Researcher: The target is an Mth938-like domain-containing protein from Sphingomonadaceae: MKDDVFPDGLLLSPVRALAWADAPGVDALTVAALGDLFATESRPEFLLLGTGAGLRQPPRAFVRAVEALGIGVEAMDSRAAARAWGVLRAEDRQIVAALLPL

The starting binder is a nanobody, numbered sequentially along its chain: QVQLVESGGGLVQAGGSLRLSCAASGSIASKEFMGWYRQAPGKQRELVAAIIKGYPIKYADSVKGRFTLSRDNAKNTVYLQMNSLKPEDTAVYYCNVADRDDYWGQGTQVTVSS

Backbone model:
């Protein structure tokens, strides 16, 4: 689990997990790069953002844009984000995740 | 590196209109996010309207139908047309432009009297 390879990154919602084709570097993140991740039945509470092997700050525009859609942003390294995803989904939290590859 | 200067605020009676302008010292054409926030005394700053690249313009529910956000890339300026103003719209209005970095103006006061 913790050493699973995400060669293309990973997009997670309560109903599906998808390879994140052409995932950008953290510095190039845009909401458009998430595809339809936020098109959930109810608005997600927040986005778990995995920034790769270590914590890096996403662009301010990215954070502003996600927050403008009514969705919080929690950034951490991708392994930490994957662990948080498991815990929060076990509690039935309505969240989404975008995990950049290691 | 980008400086933002707001203008167009002031005192207006309820039902009136104001147009806020935010002039940027550099290009806004490539910016991923631009918009207006407001903060009333004793309240948290809240989003009013935003242009998000690739998305429809986002408006706060409280201003939908009354406010219109637009931009003029040739003039590097973002506008907020505010119609049918209410006393509840009284606040300092701040322009925000962002890409990797976050740029804010100093704010312009809007006061709506009944």
């Amino acid at each position: 689990m913790k050493d699973d390879v995400f060669p293309d990154g990973l997009l997670l919602s309560p109903v599906r997990a998808l390879a994140w084709a052409d995932a950008p570097g953290v510095d190039a993140l845009t909401v458009a790069a998430l595809g339809d991740l936020f098109a959930t039945e109810s608005r997600p509470e927040f986005l778990l953002l995995g920034t790769g092997a270590g914590l890096r700050q996403p662009p301010r525009a990215f954070v502003r844009a996600v927050e403008a859609l009514g969705i919080g942003v929690e950034a951490m390294d991708s392994r930490a984000a994957a662990r948080a995803w498991g815990v929060l989904r076990a509690e039935d939290r309505q969240i989404v995740a975008a995990l950049l590859p290691l | 590196q980008v400086q933002l200067v707001e203008s167009g605020g002031g005192l207006v009676q309820a039902g009136g209109s104001l147009r806020l302008s935010c002039a940027a010292s550099g290009s806004i054409a490539s910016k991923e996010f631009m918009g207006w926030y407001r903060q009333a005394p004793g309240k948290q700053r809240e989003l009013v309207a935003a242009i998000i690249k690739g998305y429809p313009i986002k408006y706060a529910d409280s201003v939908k139908g009354r406010f219109t956000l637009s931009r003029d890339n040739a003039k590097n300026t973002v506008y907020l047309q505010m119609n049918s103003l209410k006393p509840e719209d009284t606040a300092v209005y701040y322009c925000n432009v962002a890409d990797r970095d976050d740029y804010w103006g100093q704010g312009t006061q809007v006061t709506v009297s009944s």

Where do they meet?

Modeller: Every structure and outcome here is computed, and none is measured. The site includes helical target residues V31, R60, A61, R64, A65, A68 and L69, and loop residues D27 and T30. Binder F33, I52 and Y55 cover the nonpolar part, while binder R100 and D102 pair with opposite charges. Each round builds on the incumbent, the best design so far.

Researcher: Rank K58Y with A98P against the starting design. Which binds more strongly?

Modeller: The starting design, by a wide predicted margin. Binder K58 rests on target A68, and binder A98 on target A61. The variant has no reliable pose, so its contacts are unknown. Proline may distort CDR3, though the bulkier tyrosine could also be responsible.

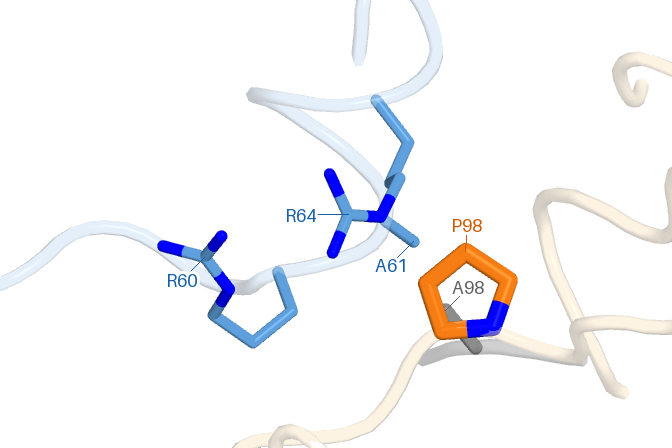
A98P laid onto the earlier pose beside target R60, A61 and R64, with the old side chain gray, the new orange and the target blue. Only one of the repeated predictions is pictured each time, with dashes for its possible hydrogen bonds; the text follows the consensus of the predictions, so the two can differ.

Researcher: How do F33I, Y55V and R100F affect recognition?

Modeller: Predicted recognition suffers badly, with no dependable pose. Binder F33 lies across target A61, R64, A65 and A68, and binder Y55 covers target V31 and L69. Smaller side chains may not span those surfaces, and phenylalanine cannot replace binder R100's salt bridge to target D27.

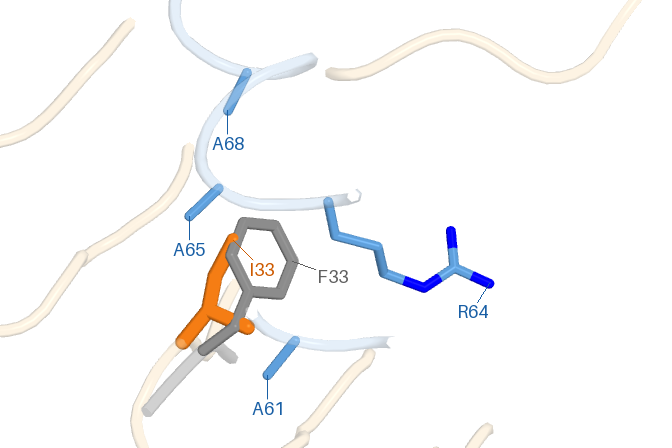
F33I beside target A61, R64, A65 and A68.

Researcher: Tell me what E32M and R100K do to affinity.

Modeller: They lower predicted affinity. Binder M32 still touches target T30. Binder K100 keeps the backbone hydrogen bond to target R60 but loses the D27 salt bridge, hinting that positive charge alone cannot replace arginine's reach and shape. Binder F33 also leaves target A68.

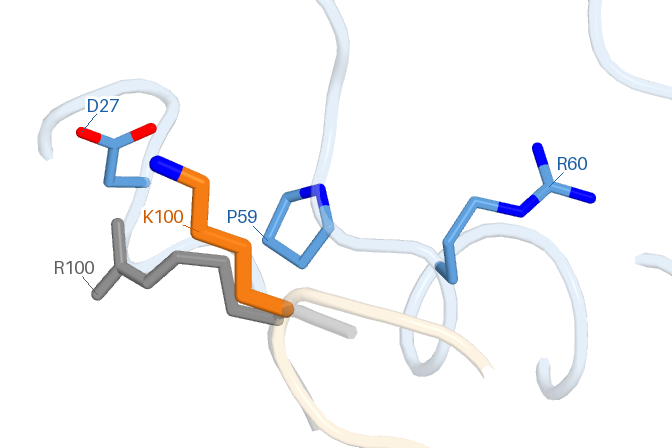
R100K beside target D27, P59 and R60.

Researcher: Is Y55R with D101Q an improvement or a regression?

Modeller: Neither; predicted binding is on par, so the incumbent stays. Binder R55 loses target V31 but keeps L69, plausibly using its long hydrocarbon stem. Binder residue 101 only grazes target R60 in either form.

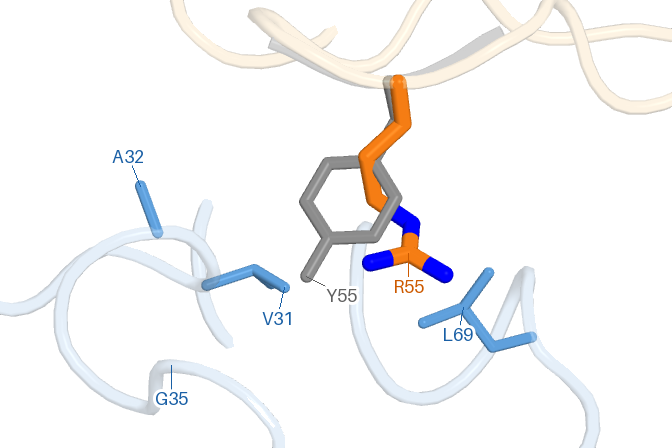
Y55R beside target V31, A32, G35 and L69.

Researcher: Does Y55L with R100W retain less affinity than the incumbent?

Modeller: Yes, it is predicted to retain less. Binder L55 keeps target V31 but loses L69. Binder W100 keeps its backbone bond and lies against target D27 and P59, but a neutral ring cannot form the salt bridge. Either loss could matter.

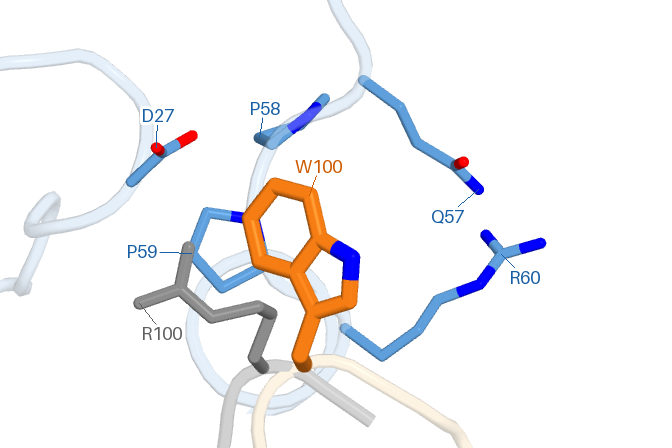
R100W beside target D27, Q57, P58, P59 and R60.

Researcher: True or false: E32Q with R100N changes binding very little.

Modeller: False; modelled binding deteriorates. Binder Q32 gives up a firm contact with target T30 and merely brushes L29, T30 and A61. Short, neutral binder N100 forms neither the salt bridge to target D27 nor the backbone bond to R60, so both positions seem looser.

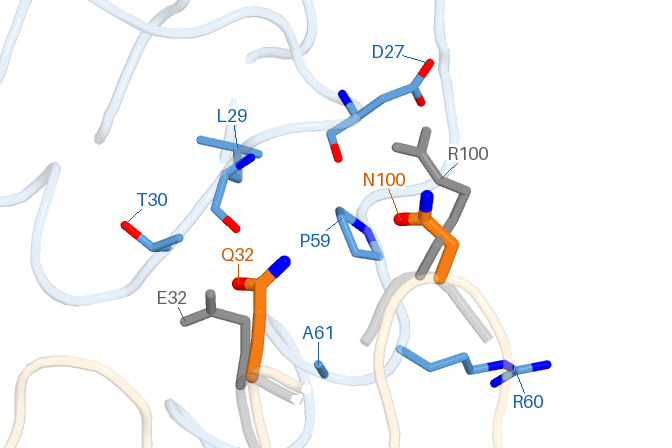
R100N and E32Q beside target D27, L29, T30, P59, R60 and A61.

Researcher: Which ranks higher, Y55F with R100Y or the incumbent?

Modeller: The incumbent is predicted to bind far more strongly, and the variant cannot be placed reliably. The ring that covers target V31 and L69 loses only a hydroxyl, whereas binder position 100 loses the charge facing target D27. I suspect the latter, but neither substitution is isolated.

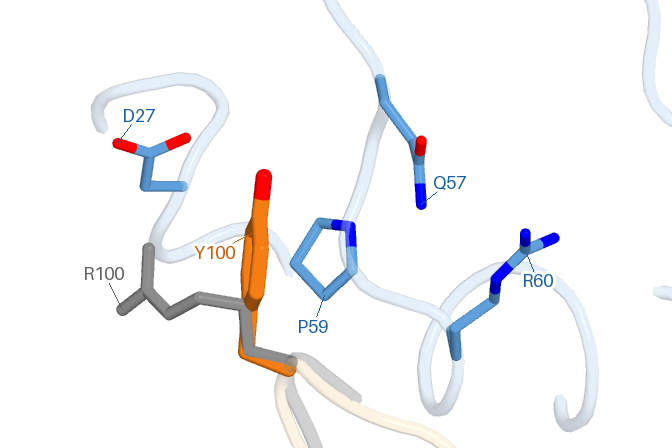
R100Y beside target D27, Q57, P59 and R60.

Researcher: Help me understand the effect of N96E and D99V on recognition.

Modeller: Predicted recognition falls sharply, with no trustworthy pose. Binder N96 only skims target R64, and offering that arginine an acid brings no evident benefit. Binder D99 bonds backbone to backbone with target R60 and A61; branched valine might disfavor the loop shape this requires.

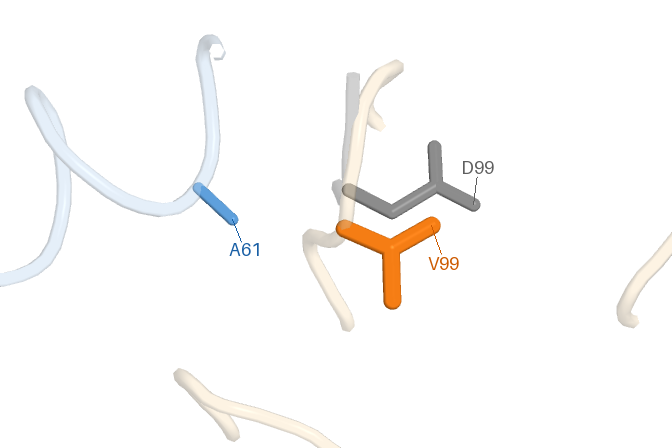
D99V beside target A61.

Researcher: What do I52L and D102F do to affinity?

Modeller: They greatly lower predicted affinity and leave the pose unresolved. Binder I52 sits on target A65 and L69, and leucine is chemically similar. Binder D102 forms salt bridges with target R60 and R64, so putting a neutral ring there seems the likelier problem.

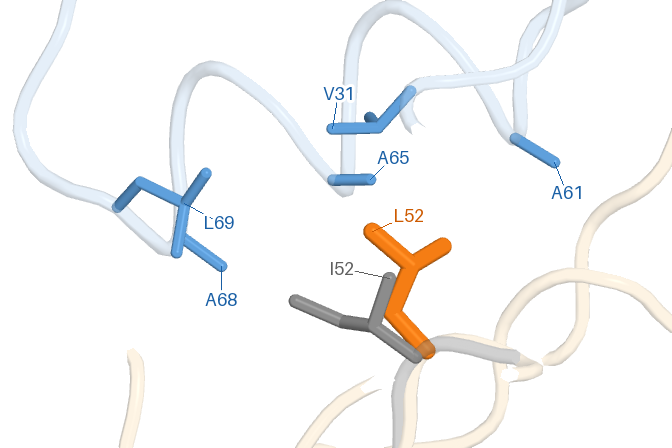
I52L laid onto the earlier pose beside target V31, A61, A65, A68 and L69.

Researcher: Are Y55S, N96A and R100N together a step forward or back?

Modeller: A large step back in the prediction, without a credible pose. Serine offers little to cover target V31 and L69, alanine has less reach toward R64, and asparagine has no charge for D27. Their individual costs cannot be separated.

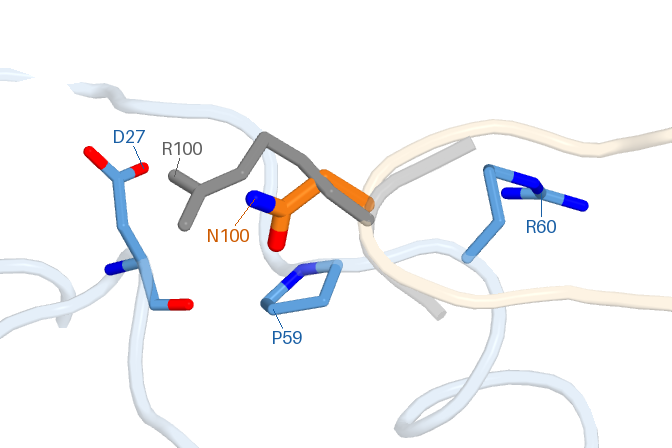
R100N beside target D27, P59 and R60.

Researcher: Does the variant with I52W, K53R and N96Y hold less affinity?

Modeller: No, it is predicted to hold more, and it becomes the incumbent. Binder W52 adds target A68 to A65 and L69, while binder residue 53 has no lasting contact either way. Binder Y96 lies against target R64 and hydrogen-bonds to it, where asparagine hardly reached; aromatic rings often suit arginine's flat tip. These gains may outweigh binder Y55 leaving target V31 and binder D102 losing its bridge to target R64.

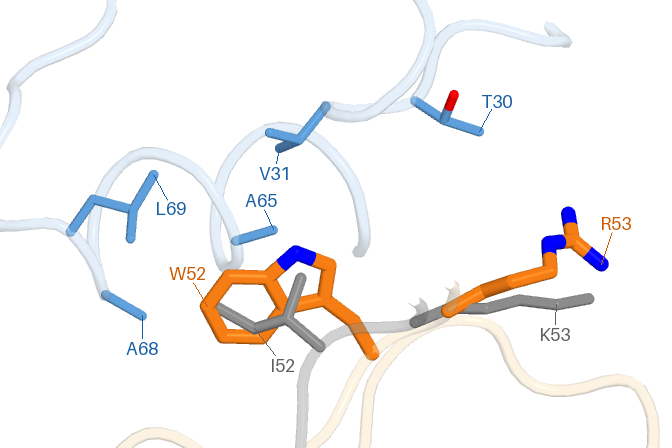
I52W and K53R beside target T30, V31, A65, A68 and L69.

Researcher: True or false: D99T with D102N makes little difference in this round.

Modeller: False; predicted binding deteriorates severely, and no pose is convincing. Asparagine resembles binder D102 in shape but lacks the charge for its remaining salt bridge to target R60. Branched threonine might also upset binder D99's backbone bonds to target R60 and A61.

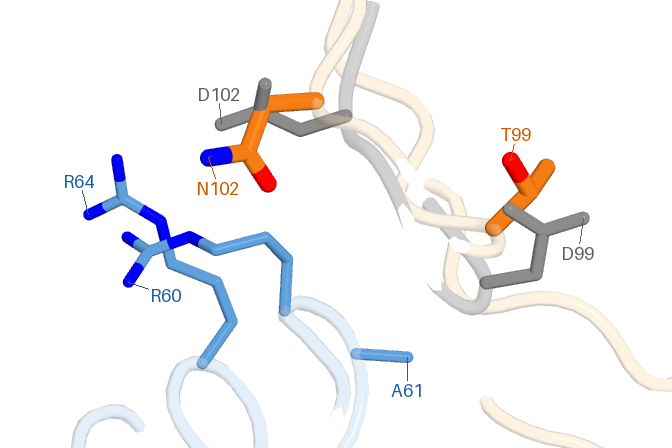
D102N and D99T laid onto the earlier pose beside target R60, A61 and R64.

Researcher: Rank W52V with Y96N against the incumbent.

Modeller: The incumbent binds more strongly in the model. Binder V52 keeps target A65 and L69 but trades A68 for V31, and binder N96 gives up the packing and hydrogen bond at target R64. The pose shifts, taking binder E32 and F33 off target A61. New contacts, such as binder Y37 on target R64, apparently fail to compensate.

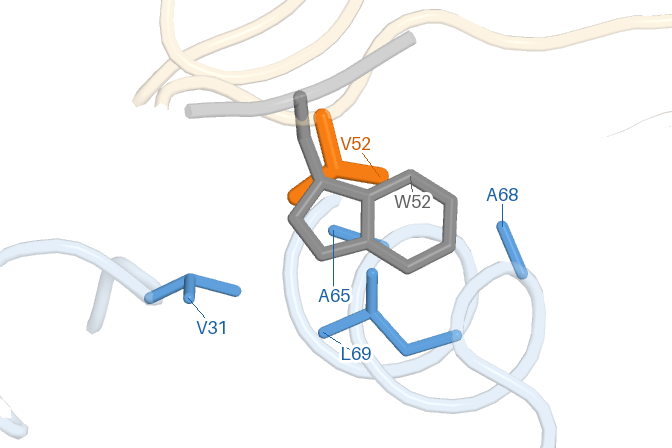
W52V beside target V31, A65, A68 and L69, with the old binder laid onto the new pose.

Researcher: I wonder how K31F and K58Q affect recognition.

Modeller: Predicted recognition improves, and both carry forward. Binder residue 58 moves from target A68 to L69, and binder Y55 regains target V31. Neutral glutamine may suit this nonpolar patch better than lysine. Binder residue 31 makes no consistent contact before or after, so contacts cannot explain any part it plays.

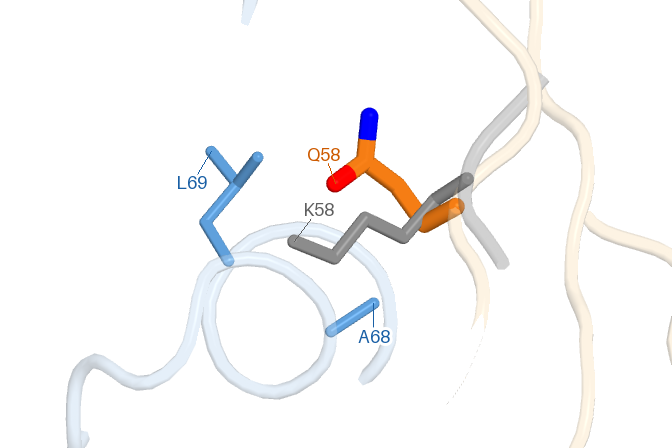
K58Q beside target A68 and L69.

Researcher: Tell me what Y96F, R100G and D102P do to affinity.

Modeller: They lower predicted affinity drastically, leaving no reliable pose. They remove the hydroxyl available to target R64 and the charges paired with target D27 and R60. Flexible glycine and rigid proline could also reshape CDR3.

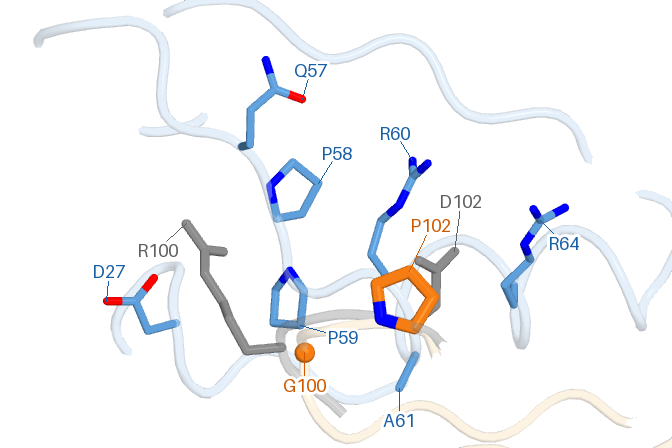
R100G and D102P laid onto the earlier pose beside target D27, Q57, P58, P59, R60, A61 and R64.

Researcher: Is W52I with R100W an improvement or a regression?

Modeller: A predicted regression. Binder I52 holds only target A65, losing A68 and L69, although binder F33 picks up target A68. Binder W100 keeps its backbone bond and rests on target D27, P58 and P59. As with the earlier R100W, added packing does not seem to repay the missing salt bridge.

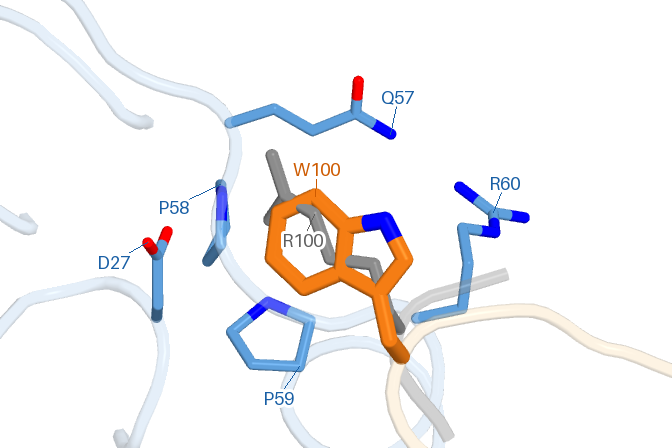
R100W beside target D27, Q57, P58, P59 and R60.

Researcher: Does M34L with W52I retain less affinity?

Modeller: No, it is expected to hold more, making it the incumbent. Here binder I52 covers target A65, A68 and L69, as tryptophan does, which points toward R100W as the previous round's problem. Binder residue 34 has no persistent contact, so any effect is presumably indirect. Binder E32 gains target T30 and V31, hydrogen-bonding to the latter's backbone. That may offset binder E32 and F33 leaving target A61, and binder Y96 losing its hydrogen bond while still lying on target R64.

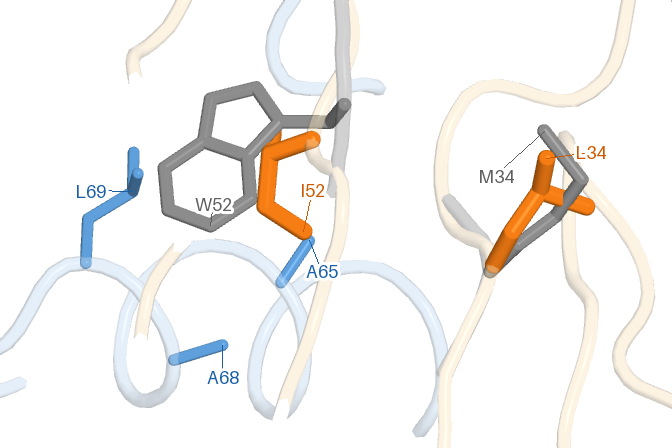
W52I and M34L beside target A65, A68 and L69, with the old binder laid onto the new pose.

Researcher: True or false: F33P, Q58N and Y96N change binding very little.

Modeller: False; predicted binding is far weaker. Binder P33 keeps target R64 and A65 but loses A68, and binder N96 scarcely reaches target R64. Binder N58 trades packing on target L69 for a hydrogen bond to the A68 backbone. Binder E32 also loses target T30 and V31. Losing both rings probably costs more than the scattered new contacts return.

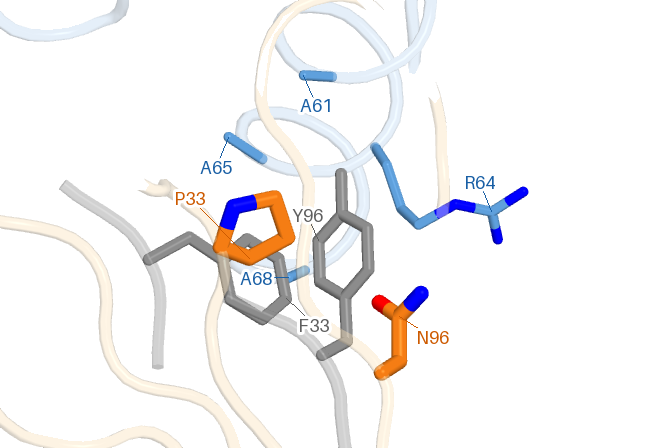
F33P and Y96N beside target A61, R64, A65 and A68.

Researcher: Which design is best overall?

Modeller: The one carrying K31F, M34L, K53R, K58Q and N96Y, with isoleucine restored at position 52. It has a confident pose and is predicted to bind far better than the start: QVQLVESGGGLVQAGGSLRLSCAASGSIASFEFLGWYRQAPGKQRELVAAIIRGYPIQYADSVKGRFTLSRDNAKNTVYLQMNSLKPEDTAVYYCYVADRDDYWGQGTQVTVSS

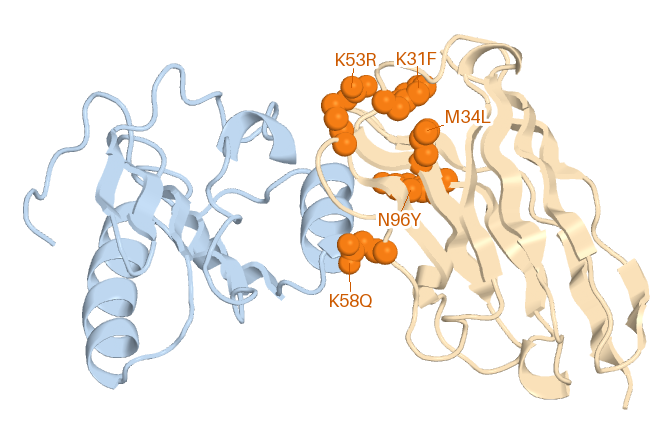
The final complex, with the target pale blue, the binder pale orange and side chains that differ from the start as orange spheres.

Researcher: What does this target want from a binder?

Modeller: The predictions favor broad, mostly nonpolar coverage of target A65, A68 and L69. That comes from aromatic F33 and hydrophobic I52 on the binder, supported by L47 and neutral Q58. Binder Y55 covers target V31, F38 and L69, though arginine there appears tolerable. Target R64 seems to suit rings, with binder F33, Y96 and W104 against it, while binder E32 hydrogen-bonds to the backbone of target V31 and A32.

They also favor keeping binder D99, R100 and D102, since every variant replacing any of them fares worse. The earlier salt bridges may not be the whole reason: the final model shows none, and binder R100 rests on target A28 instead. Substitutions always come in groups, so individual credit is uncertain, but the predictions argue against shrinking the rings at binder positions 33 and 96, neutralizing those CDR3 charges, or putting proline in the contacting loops.